The target was the phosphocarrier protein HPr from Eubacterium: MIQIDHIISCIDGLHARPAAELANIASEYAIEVYINKDGKIANIKNITEVVGLCAKYGQKISILINGDNEKKSLKTIKKYIEEKL

Starting nanobody, numbered sequentially along the chain: QWQLVESGGGLVQAGGSLRLSCTASGFTFSIFIMGWYRQTAGNEREWVAAIFPGGLTDYADSVKGRFTISRDNAKNTVYLQMNSLKPEDTAVYYCAALDPEKRSSALDADYWGQGTPVTVSS

Here is the predicted structure of the unmutated complex.
Amino acid sequence: MIQIDHIISCIDGLHARPAAELANIASEYAIEVYINKDGKIANIKNITEVVGLCAKYGQKISILINGDNEKKSLKTIKKYIEEKL
Amino acid sequence: QWQLVESGGGLVQAGGSLRLSCTASGFTFSIFIMGWYRQTAGNEREWVAAIFPGGLTDYADSVKGRFTISRDNAKNTVYLQMNSLKPEDTAVYYCAALDPEKRSSALDADYWGQGTPVTVSS
């Protein structure tokens, strides 16, 4: 299981577009991915849950990845988060 | 019927330690995400720590380095070791369980304990 901690740098936060793009990325792998914001935990593949976190600019999130492809998926997910969030 | 029962709360001096326990029944403990939350009077419940079925842990910044969450699946029990306690840690502490397979629109925990009070005196 792999954990990424990230402070949101996107001014619009973790809204519907990045939520949908993350869901698409995660769906390419046989993995479980969760986002934790202060004890509110969303499954990354559920766009409604991710948007429901209401994670905004300056807030910390943790991304938790588990599965057989976690090493490969880590590179793709981390790159997206660092470049777009 | 599910049940979460917290224990181990009490009065402790600042700098001291307490270990909270939460014993679960009525659901498959090993697949649930377990967490600890706390609440002071007049305030919203605050997340403290979480432990995932695979053993990964996460902590609120205010407790990181001082608190350790752990689980024993054979005993259906989650623990919170609280070290270097401060007066601001005074709260009622709640055990919570999240079913990772139960998809609801709410992001809150599915099951809650009754709480165990912790008081840290200066």
């Amino acid at each position: 299981m792999i954990q990424i901690d990230h402070i949101i740098s996107c001014i619009d936060g973790l809204h519907a577009r990045p939520a949908a793009e993350l869901a698409n990325i995660a769906s390419e792998y046989a993995i479980e991915v969760y986002i934790n914001k202060d004890g509110k935990i969303a499954n990354i593949k559920n766009i409604t849950e991710v948007v429901g976190l209401c994670a905004k600019y300056g807030q910390k999130i943790s991304i938790l990845i588990n599965g057989d492809n976690e090493k490969k998926s880590l590179k793709t997910i981390k790159k997206y988060i660092e470049e777009k969030l | 019927q599910w049940q979460l029962v917290e224990s181990g709360g009490g009065l402790v001096q600042a700098g001291g330690s307490l270990r909270l326990s939460c014993t679960a029944s009525g659901f498959t403990f090993s697949i649930f995400i377990m967490g600890w939350y706390r609440q002071t009077a007049g305030n919203e419940r605050e997340w403290v720590a979480a432990i995932f079925p695979g053993g990964l842990t996460d902590y609120a910044d205010s407790v990181k380095g001082r608190f350790t969450i752990s689980r024993d699946n054979a005993k259906n029990t989650v623990y919170l070791q609280m070290n270097s306690l401060k007066p601001e840690d005074t709260a009622v502490y709640y055990c919570a369980a999240l079913d990772p397979e139960k998809r609801s629109s709410a992001l809150d925990a599915d099951y809650w304990g009754q709480g165990t009070p912790v008081t840290v005196s200066s």

All structures and binding outcomes here were predicted by computation, and none were measured.

## Mutant 1

Ile33Tyr + Leu56Gly changed the binder's Ile33 (CDR1), which rested on target Ile41, and Leu56 (CDR2), which lay against target Met1 and Leu64. If tested, this mutant would be expected to come out behind the starting design. It could not be placed reliably on the target. Crowding at 33 or lost packing at 56 could have been responsible.

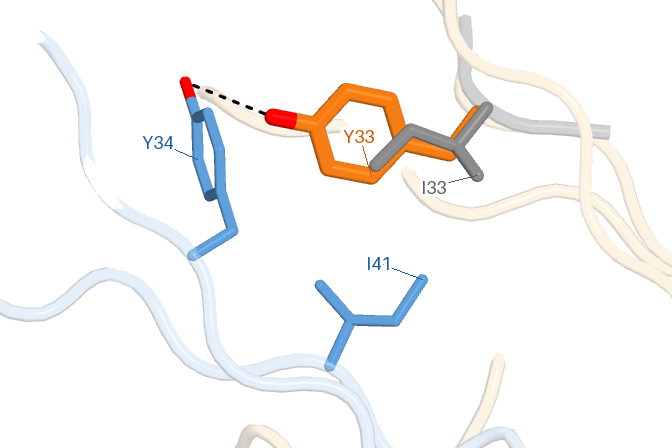
Ile33Tyr near target Tyr34 and Ile41, with the old side chain gray, the new one orange and target residues blue. Only one of the repeated predictions is pictured each time, with dashes for its possible hydrogen bonds; the text counts only contacts that most of the models share.

## Mutant 2

Pro100Trp + Ser104Asn + Leu107Met altered CDR3. Pro100 and Ser104 grazed target Tyr34 and Glu49 respectively, while Leu107 contacted target Lys40, Ala42, Glu49, Gly52 and Leu53. The predicted effect on binding was strongly detrimental. No dependable complex emerged, leaving the cause unclear.

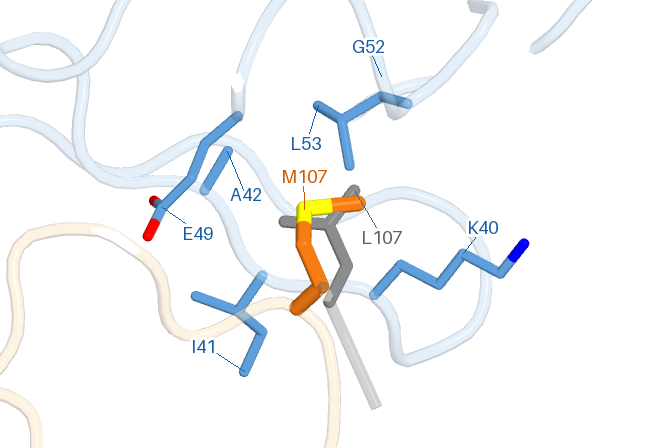
Leu107Met among target Lys40, Ile41, Ala42, Glu49, Gly52 and Leu53.

## Mutant 3

Leu56Glu replaced the CDR2 leucine touching target Met1 and Leu64. Benchmarked against the current lead, still the starting design, it ranked lower for predicted binding. Its placement was uncertain, but a charged carboxylate probably suited this nonpolar patch poorly.

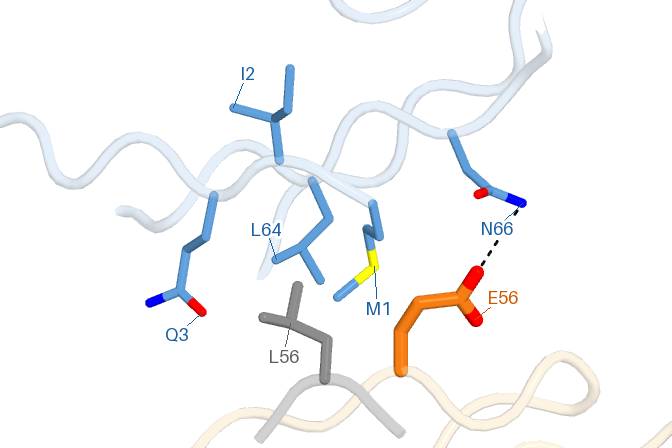
Leu56Glu beside target Met1, Ile2, Gln3, Leu64 and Asn66.

## Mutant 4

Phe52Met removed a CDR2 ring that sat against target Tyr34, Ile41 and Leu64. Computed binding was essentially unaltered, and the mutation was not kept. Methionine reached the same residues, suggesting that hydrophobic bulk mattered more here than aromaticity.

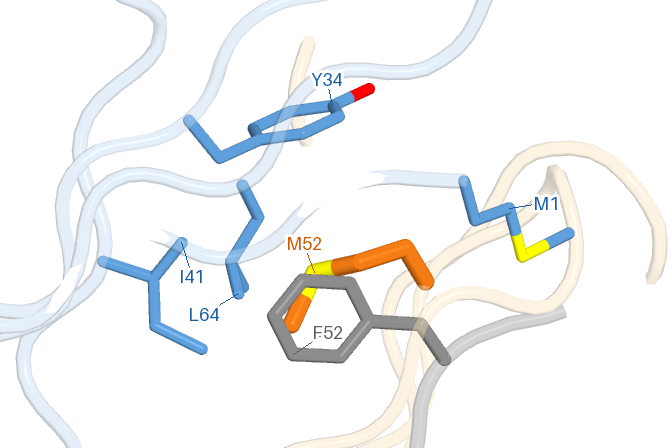
Phe52Met with target Met1, Tyr34, Ile41 and Leu64.

## Mutant 5

Leu98Phe + Arg103Asn changed CDR3, where Leu98 leaned on target Ile41 and Arg103 brushed target Asn46. In a test, it would be expected to finish about level with the current lead, which stayed in place. Both replacements kept those contacts, and binder Ile33 also reached target Tyr34. The larger ring apparently added little.

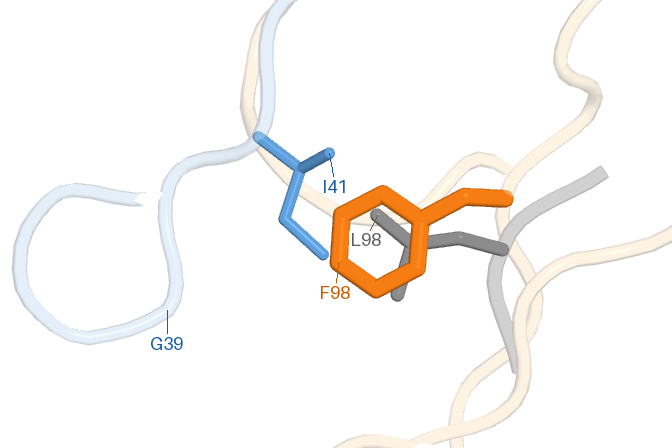
Leu98Phe beside target Gly39 and Ile41.

## Mutant 6

Gly54Arg + Leu56Thr + Asp58Lys altered CDR2. Gly54 skimmed target Met1, Leu56 touched target Met1 and Leu64, and Asp58 hydrogen-bonded to target Asn36 and Ser62 near the like-charged target Asp5. The modelled effect on binding was severely detrimental. No reliable pose was found. Any relief of charge repulsion may have been outweighed by lost hydrogen bonds or packing.

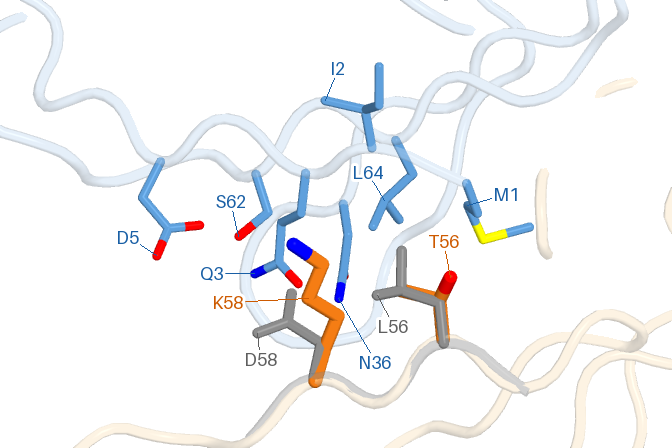
Asp58Lys and Leu56Thr laid onto the earlier design's pose, near target Met1, Asp5, Asn36, Ser62 and Leu64.

## Mutant 7

Ile33Tyr + Leu56Ile + Pro100Tyr involved every CDR. Ile33 had met target Ile41, Leu56 target Met1 and Leu64, and Pro100, faintly, target Tyr34. Against the current lead, the mutant ranked lower for predicted binding. Its pose was unresolved. It shared Tyr33 with mutant 1, but neither isolated that mutation.

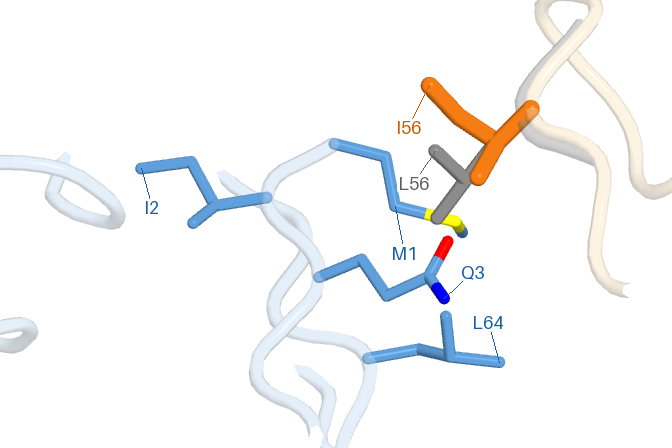
Leu56Ile beside target Met1, Ile2, Gln3 and Leu64.

## Mutant 8

Leu98Lys put a positive charge at the CDR3 position resting on target Ile41. Binding was computed to be tighter, and this became the current lead. Lysine kept the contact, presumably through its hydrocarbon stem. Binder Tyr37 gained packing against target Gly39, and binder Leu107 formed a backbone-to-backbone hydrogen bond with target Ile41, so the benefit may have come from closer seating of the surrounding interface.

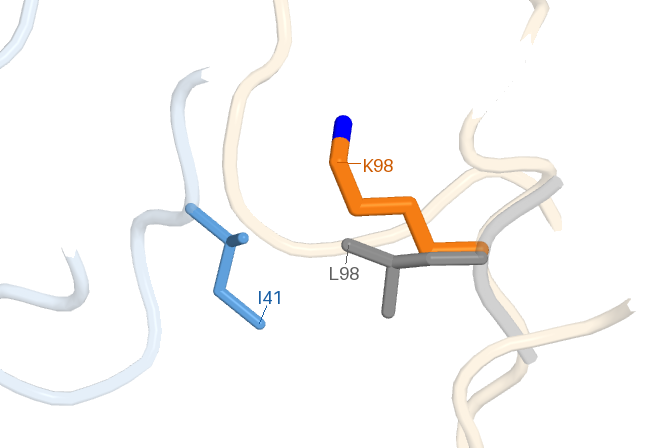
Leu98Lys next to target Ile41.

## Mutant 9

Leu56Phe + Lys98Val + Pro100Phe changed the CDR2 contact with target Met1 and Leu64, the CDR3 contact with target Ile41, and a glancing one with target Tyr34. If tested, it would be expected to fall far behind the current lead. Without a trustworthy pose, the effects of adding rings and losing lysine could not be separated.

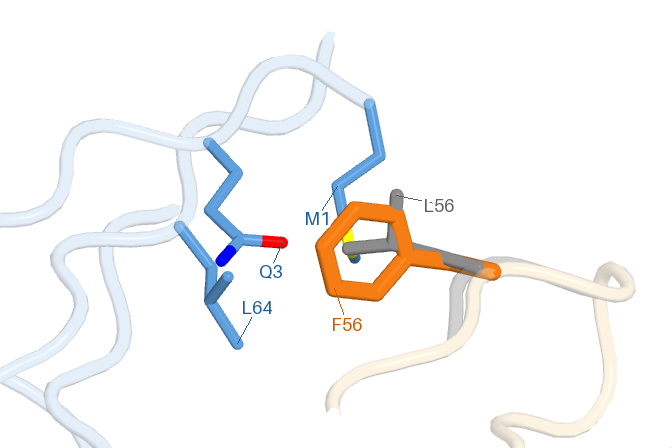
Leu56Phe near target Met1, Gln3 and Leu64.

## Mutant 10

Arg103Tyr + Leu107Gly altered CDR3. Arg103 lightly touched target Asn46 and Glu49, while Leu107 lay against target Lys40, Glu49, Gly52 and Leu53 and bonded to the backbone of target Ile41. The predicted effect on binding was favorable, and both mutations were carried forward.

Tyr103 settled against target Asn46, and Gly107 kept only the backbone bond. Binder Lys98 gained a salt bridge to target Glu49 and binder Pro100 a backbone hydrogen bond to target Asn43, although binder Glu101 approached the like-charged target Glu32. Removing leucine may have opened access to target Glu49, but the tyrosine could also have contributed.

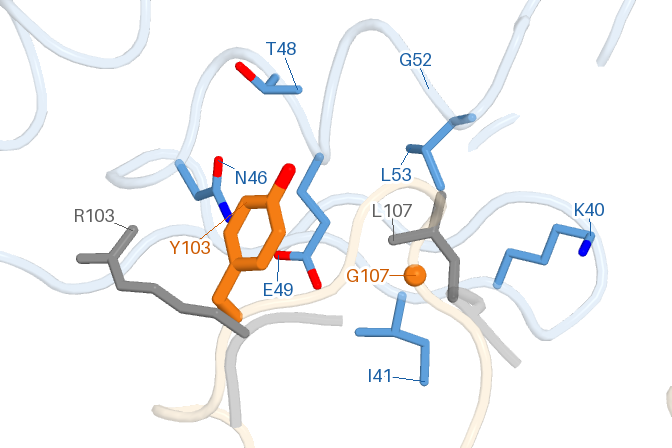
Leu107Gly and Arg103Tyr with target Lys40, Ile41, Asn46, Thr48, Glu49, Gly52 and Leu53.

## Mutant 11

Glu101Leu + Ser104His replaced two polar CDR3 residues. Glu101 formed a salt bridge with target Lys45 while near target Glu32, and Ser104 hydrogen-bonded to target Glu49. Benchmarked against the current lead, the mutant ranked far lower for predicted binding. Leu101 found no stable partner, His104 only grazed target Glu49, and binder Pro100 lost its bond to target Asn43. These polar links probably held the loop in place.

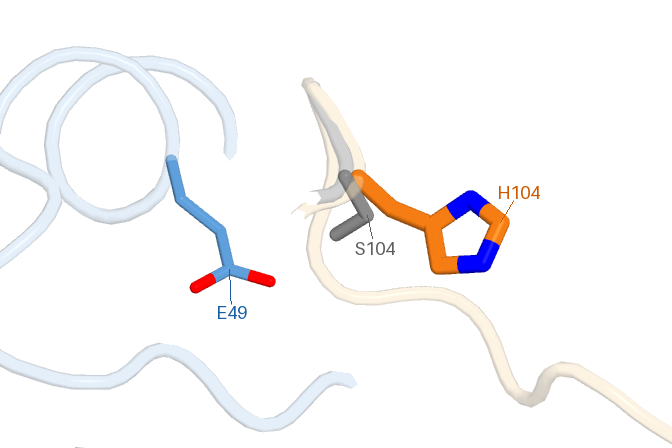
Ser104His beside target Glu49.

## Mutant 12

Ala50Leu + Phe52Val + Lys98Ile changed residues surrounding target Ile41. In CDR2, Ala50 just reached it, and Phe52 covered it along with target Met1, Tyr34 and Leu64. Lys98 touched it and paired with target Glu49. Computed binding was weaker.

Leu50 packed against target Asn36 and Ile41, but Val52 retained only target Tyr34, and Ile98 made marginal contacts with no salt bridge. The added packing apparently could not offset the losses.

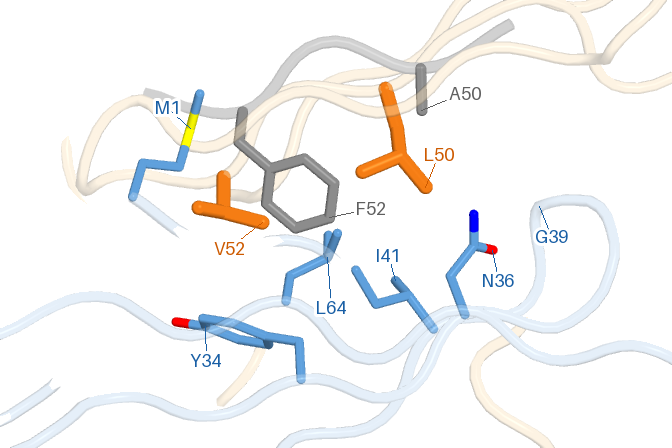
Phe52Val and Ala50Leu among target Met1, Tyr34, Asn36, Gly39, Ile41 and Leu64.

## Mutant 13

Ile31Thr + Lys102Val + Ala106Gly affected peripheral positions. Ile31 (CDR1) had no persistent contact. In CDR3, Lys102 brushed target Glu49, and Ala106 skimmed target Lys40, Glu49, Gly52 and Leu53. If tested, this mutant would be expected to come out ahead of the current lead, and all three mutations were kept.

The new residues made little or no contact themselves. However, binder Tyr103 shifted from target Asn46 to Glu49, binder Ser104 added a backbone hydrogen bond to that glutamate, and binder Asp108 packed against target Lys40. CDR3 probably settled differently, though no single mutation could be credited.

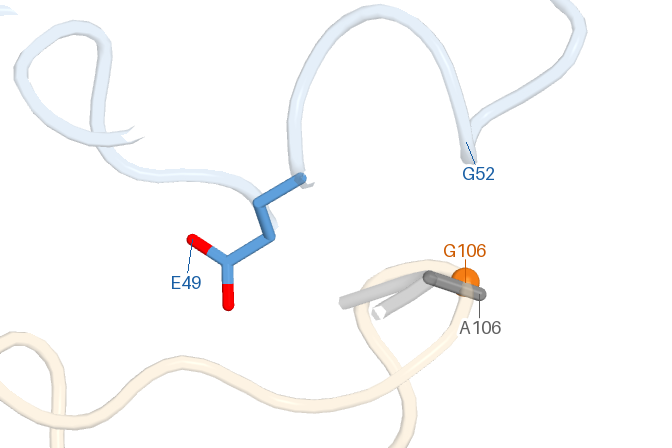
Ala106Gly near target Glu49 and Gly52.

## Mutant 14

Phe32Tyr + Asp58Thr + Tyr103Arg spanned the three CDRs. Phe32 had no stable contact, Asp58 hydrogen-bonded to target Gln3, Asn36 and Ser62, and Tyr103 rested on target Thr48 and Glu49. The predicted effect on binding was strongly detrimental.

Tyr32 remained unengaged, Thr58 bonded only to target Gln3, and Arg103 moved to hydrogen-bond with target Asn46. Threonine likely could not replace the carboxylate's network, and losing the ring at 103 may have added to the cost.

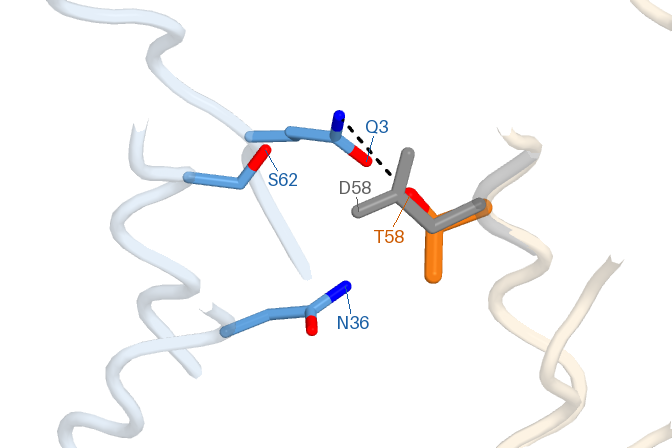
Asp58Thr with target Gln3, Asn36 and Ser62.

## Mutant 15

Ile33Leu moved the branch point of the CDR1 side chain touching target Ile41. Compared with the current lead, it ranked lower for predicted binding. Leucine kept that contact, while binder Glu101 gained a hydrogen bond to target Tyr34 and binder Asp108 lost its packing against target Lys40. The contacts did not clearly explain the decline, but isoleucine's shape may have fitted better.

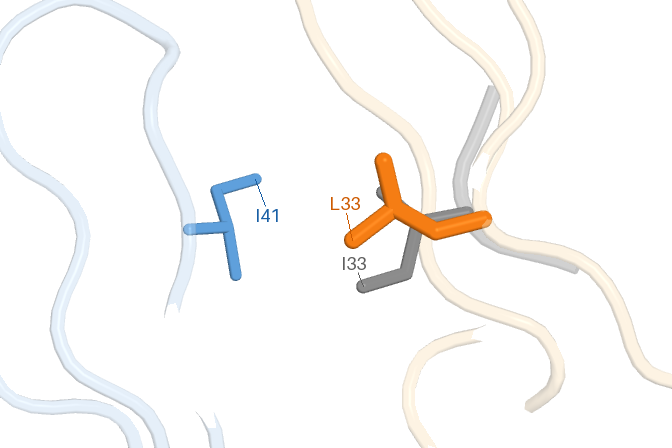
Ile33Leu against target Ile41.

## Mutant 16

Val102Leu + Gly107Gln enlarged two CDR3 residues. Val102 grazed target Asn46 and Glu49, and Gly107 bonded to the backbone of target Ile41. Binding was computed to be much weaker. No convincing complex emerged, possibly because a long side chain at 107 disrupted the loop's seating, although Leu102 could have shared the blame.

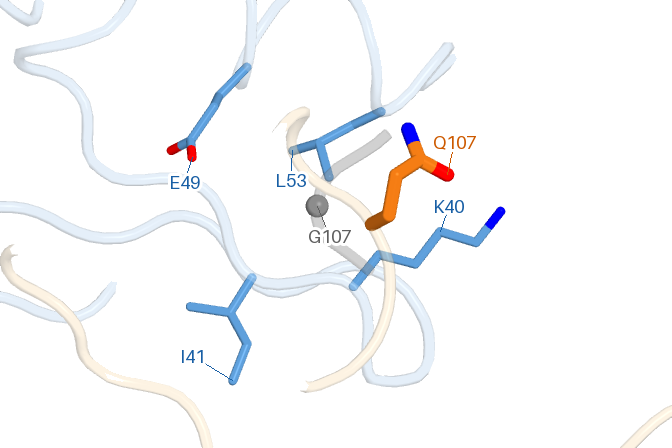
Gly107Gln near target Lys40, Ile41, Glu49 and Leu53.

## Mutant 17

Lys98Ile + Gly107Leu replaced the CDR3 lysine contacting target Ile41 and Glu49 and the glycine bonded to the backbone of target Ile41. In a test, it would be expected to trail the current lead by a wide margin.

Ile98 only brushed target Gly39 and Ile41, with no salt bridge. Leu107 regained packing against target Lys40, Glu49, Gly52 and Leu53 but lacked the backbone bond, and binder Ser104 lost its hydrogen bonds to target Glu49. Nonpolar bulk seemed a poor substitute for this polar network.

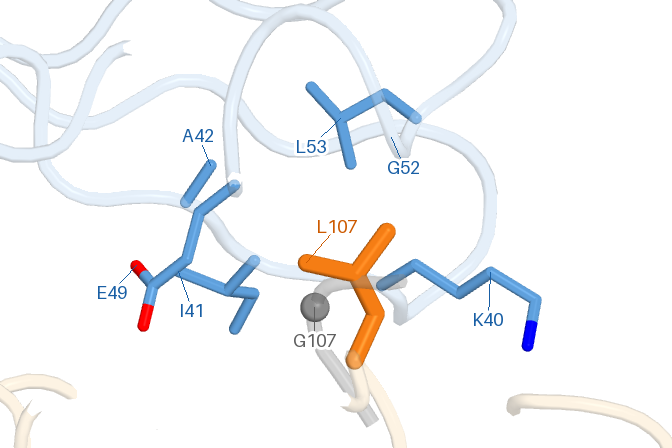
Gly107Leu among target Lys40, Ile41, Ala42, Glu49, Gly52 and Leu53.

## Final design

Mutant 13 was the best overall, with far better predicted binding than the start and a confidently modelled interface. It carried Ile31Thr + Leu98Lys + Lys102Val + Arg103Tyr + Ala106Gly + Leu107Gly.

Final sequence: QWQLVESGGGLVQAGGSLRLSCTASGFTFSTFIMGWYRQTAGNEREWVAAIFPGGLTDYADSVKGRFTISRDNAKNTVYLQMNSLKPEDTAVYYCAAKDPEVYSSGGDADYWGQGTPVTVSS

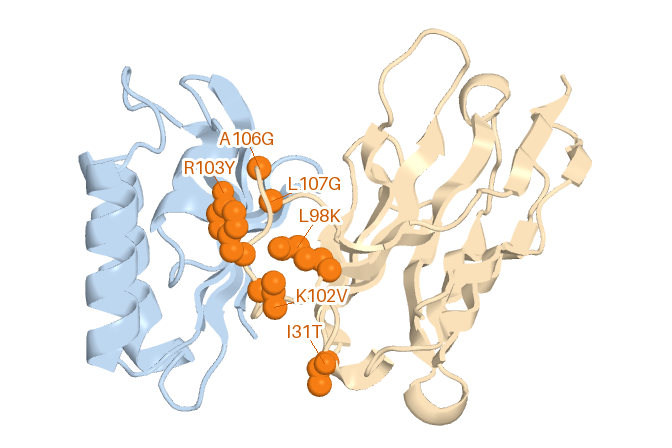
The final complex, with the target pale blue, the binder pale orange and side chains differing from the start shown as orange spheres.

## What the predictions favored

Over target Met1, Tyr34, Ile41 and Leu64, the predictions favored a hydrophobic binder surface: isoleucine at 33, phenylalanine or methionine at 52, and leucine at 56. Alongside it, binder Asp58 hydrogen-bonded to target Gln3, Asn36 and Ser62. The framework contributed Tyr37 and Trp47 around target Gly39, and Asp61 paired with target Lys60, though these were never varied.

In CDR3, the favored arrangement surrounded the target's helical Glu49 with a positive charge at binder position 98, an aromatic ring at 103 and a small hydrogen-bonding residue at 104. Binder Pro100 and Gly107 supplied backbone bonds to target Asn43 and Ile41, while binder Glu101 and Asp108 formed salt bridges with target Lys45 and Lys40, respectively.

Single mutations argued against glutamate at binder position 56 and even leucine at 33. Less directly, combined mutants argued against shrinking 52, replacing Asp58, putting a long side chain at 107, or giving up the polar contacts of 98, 101 and 104.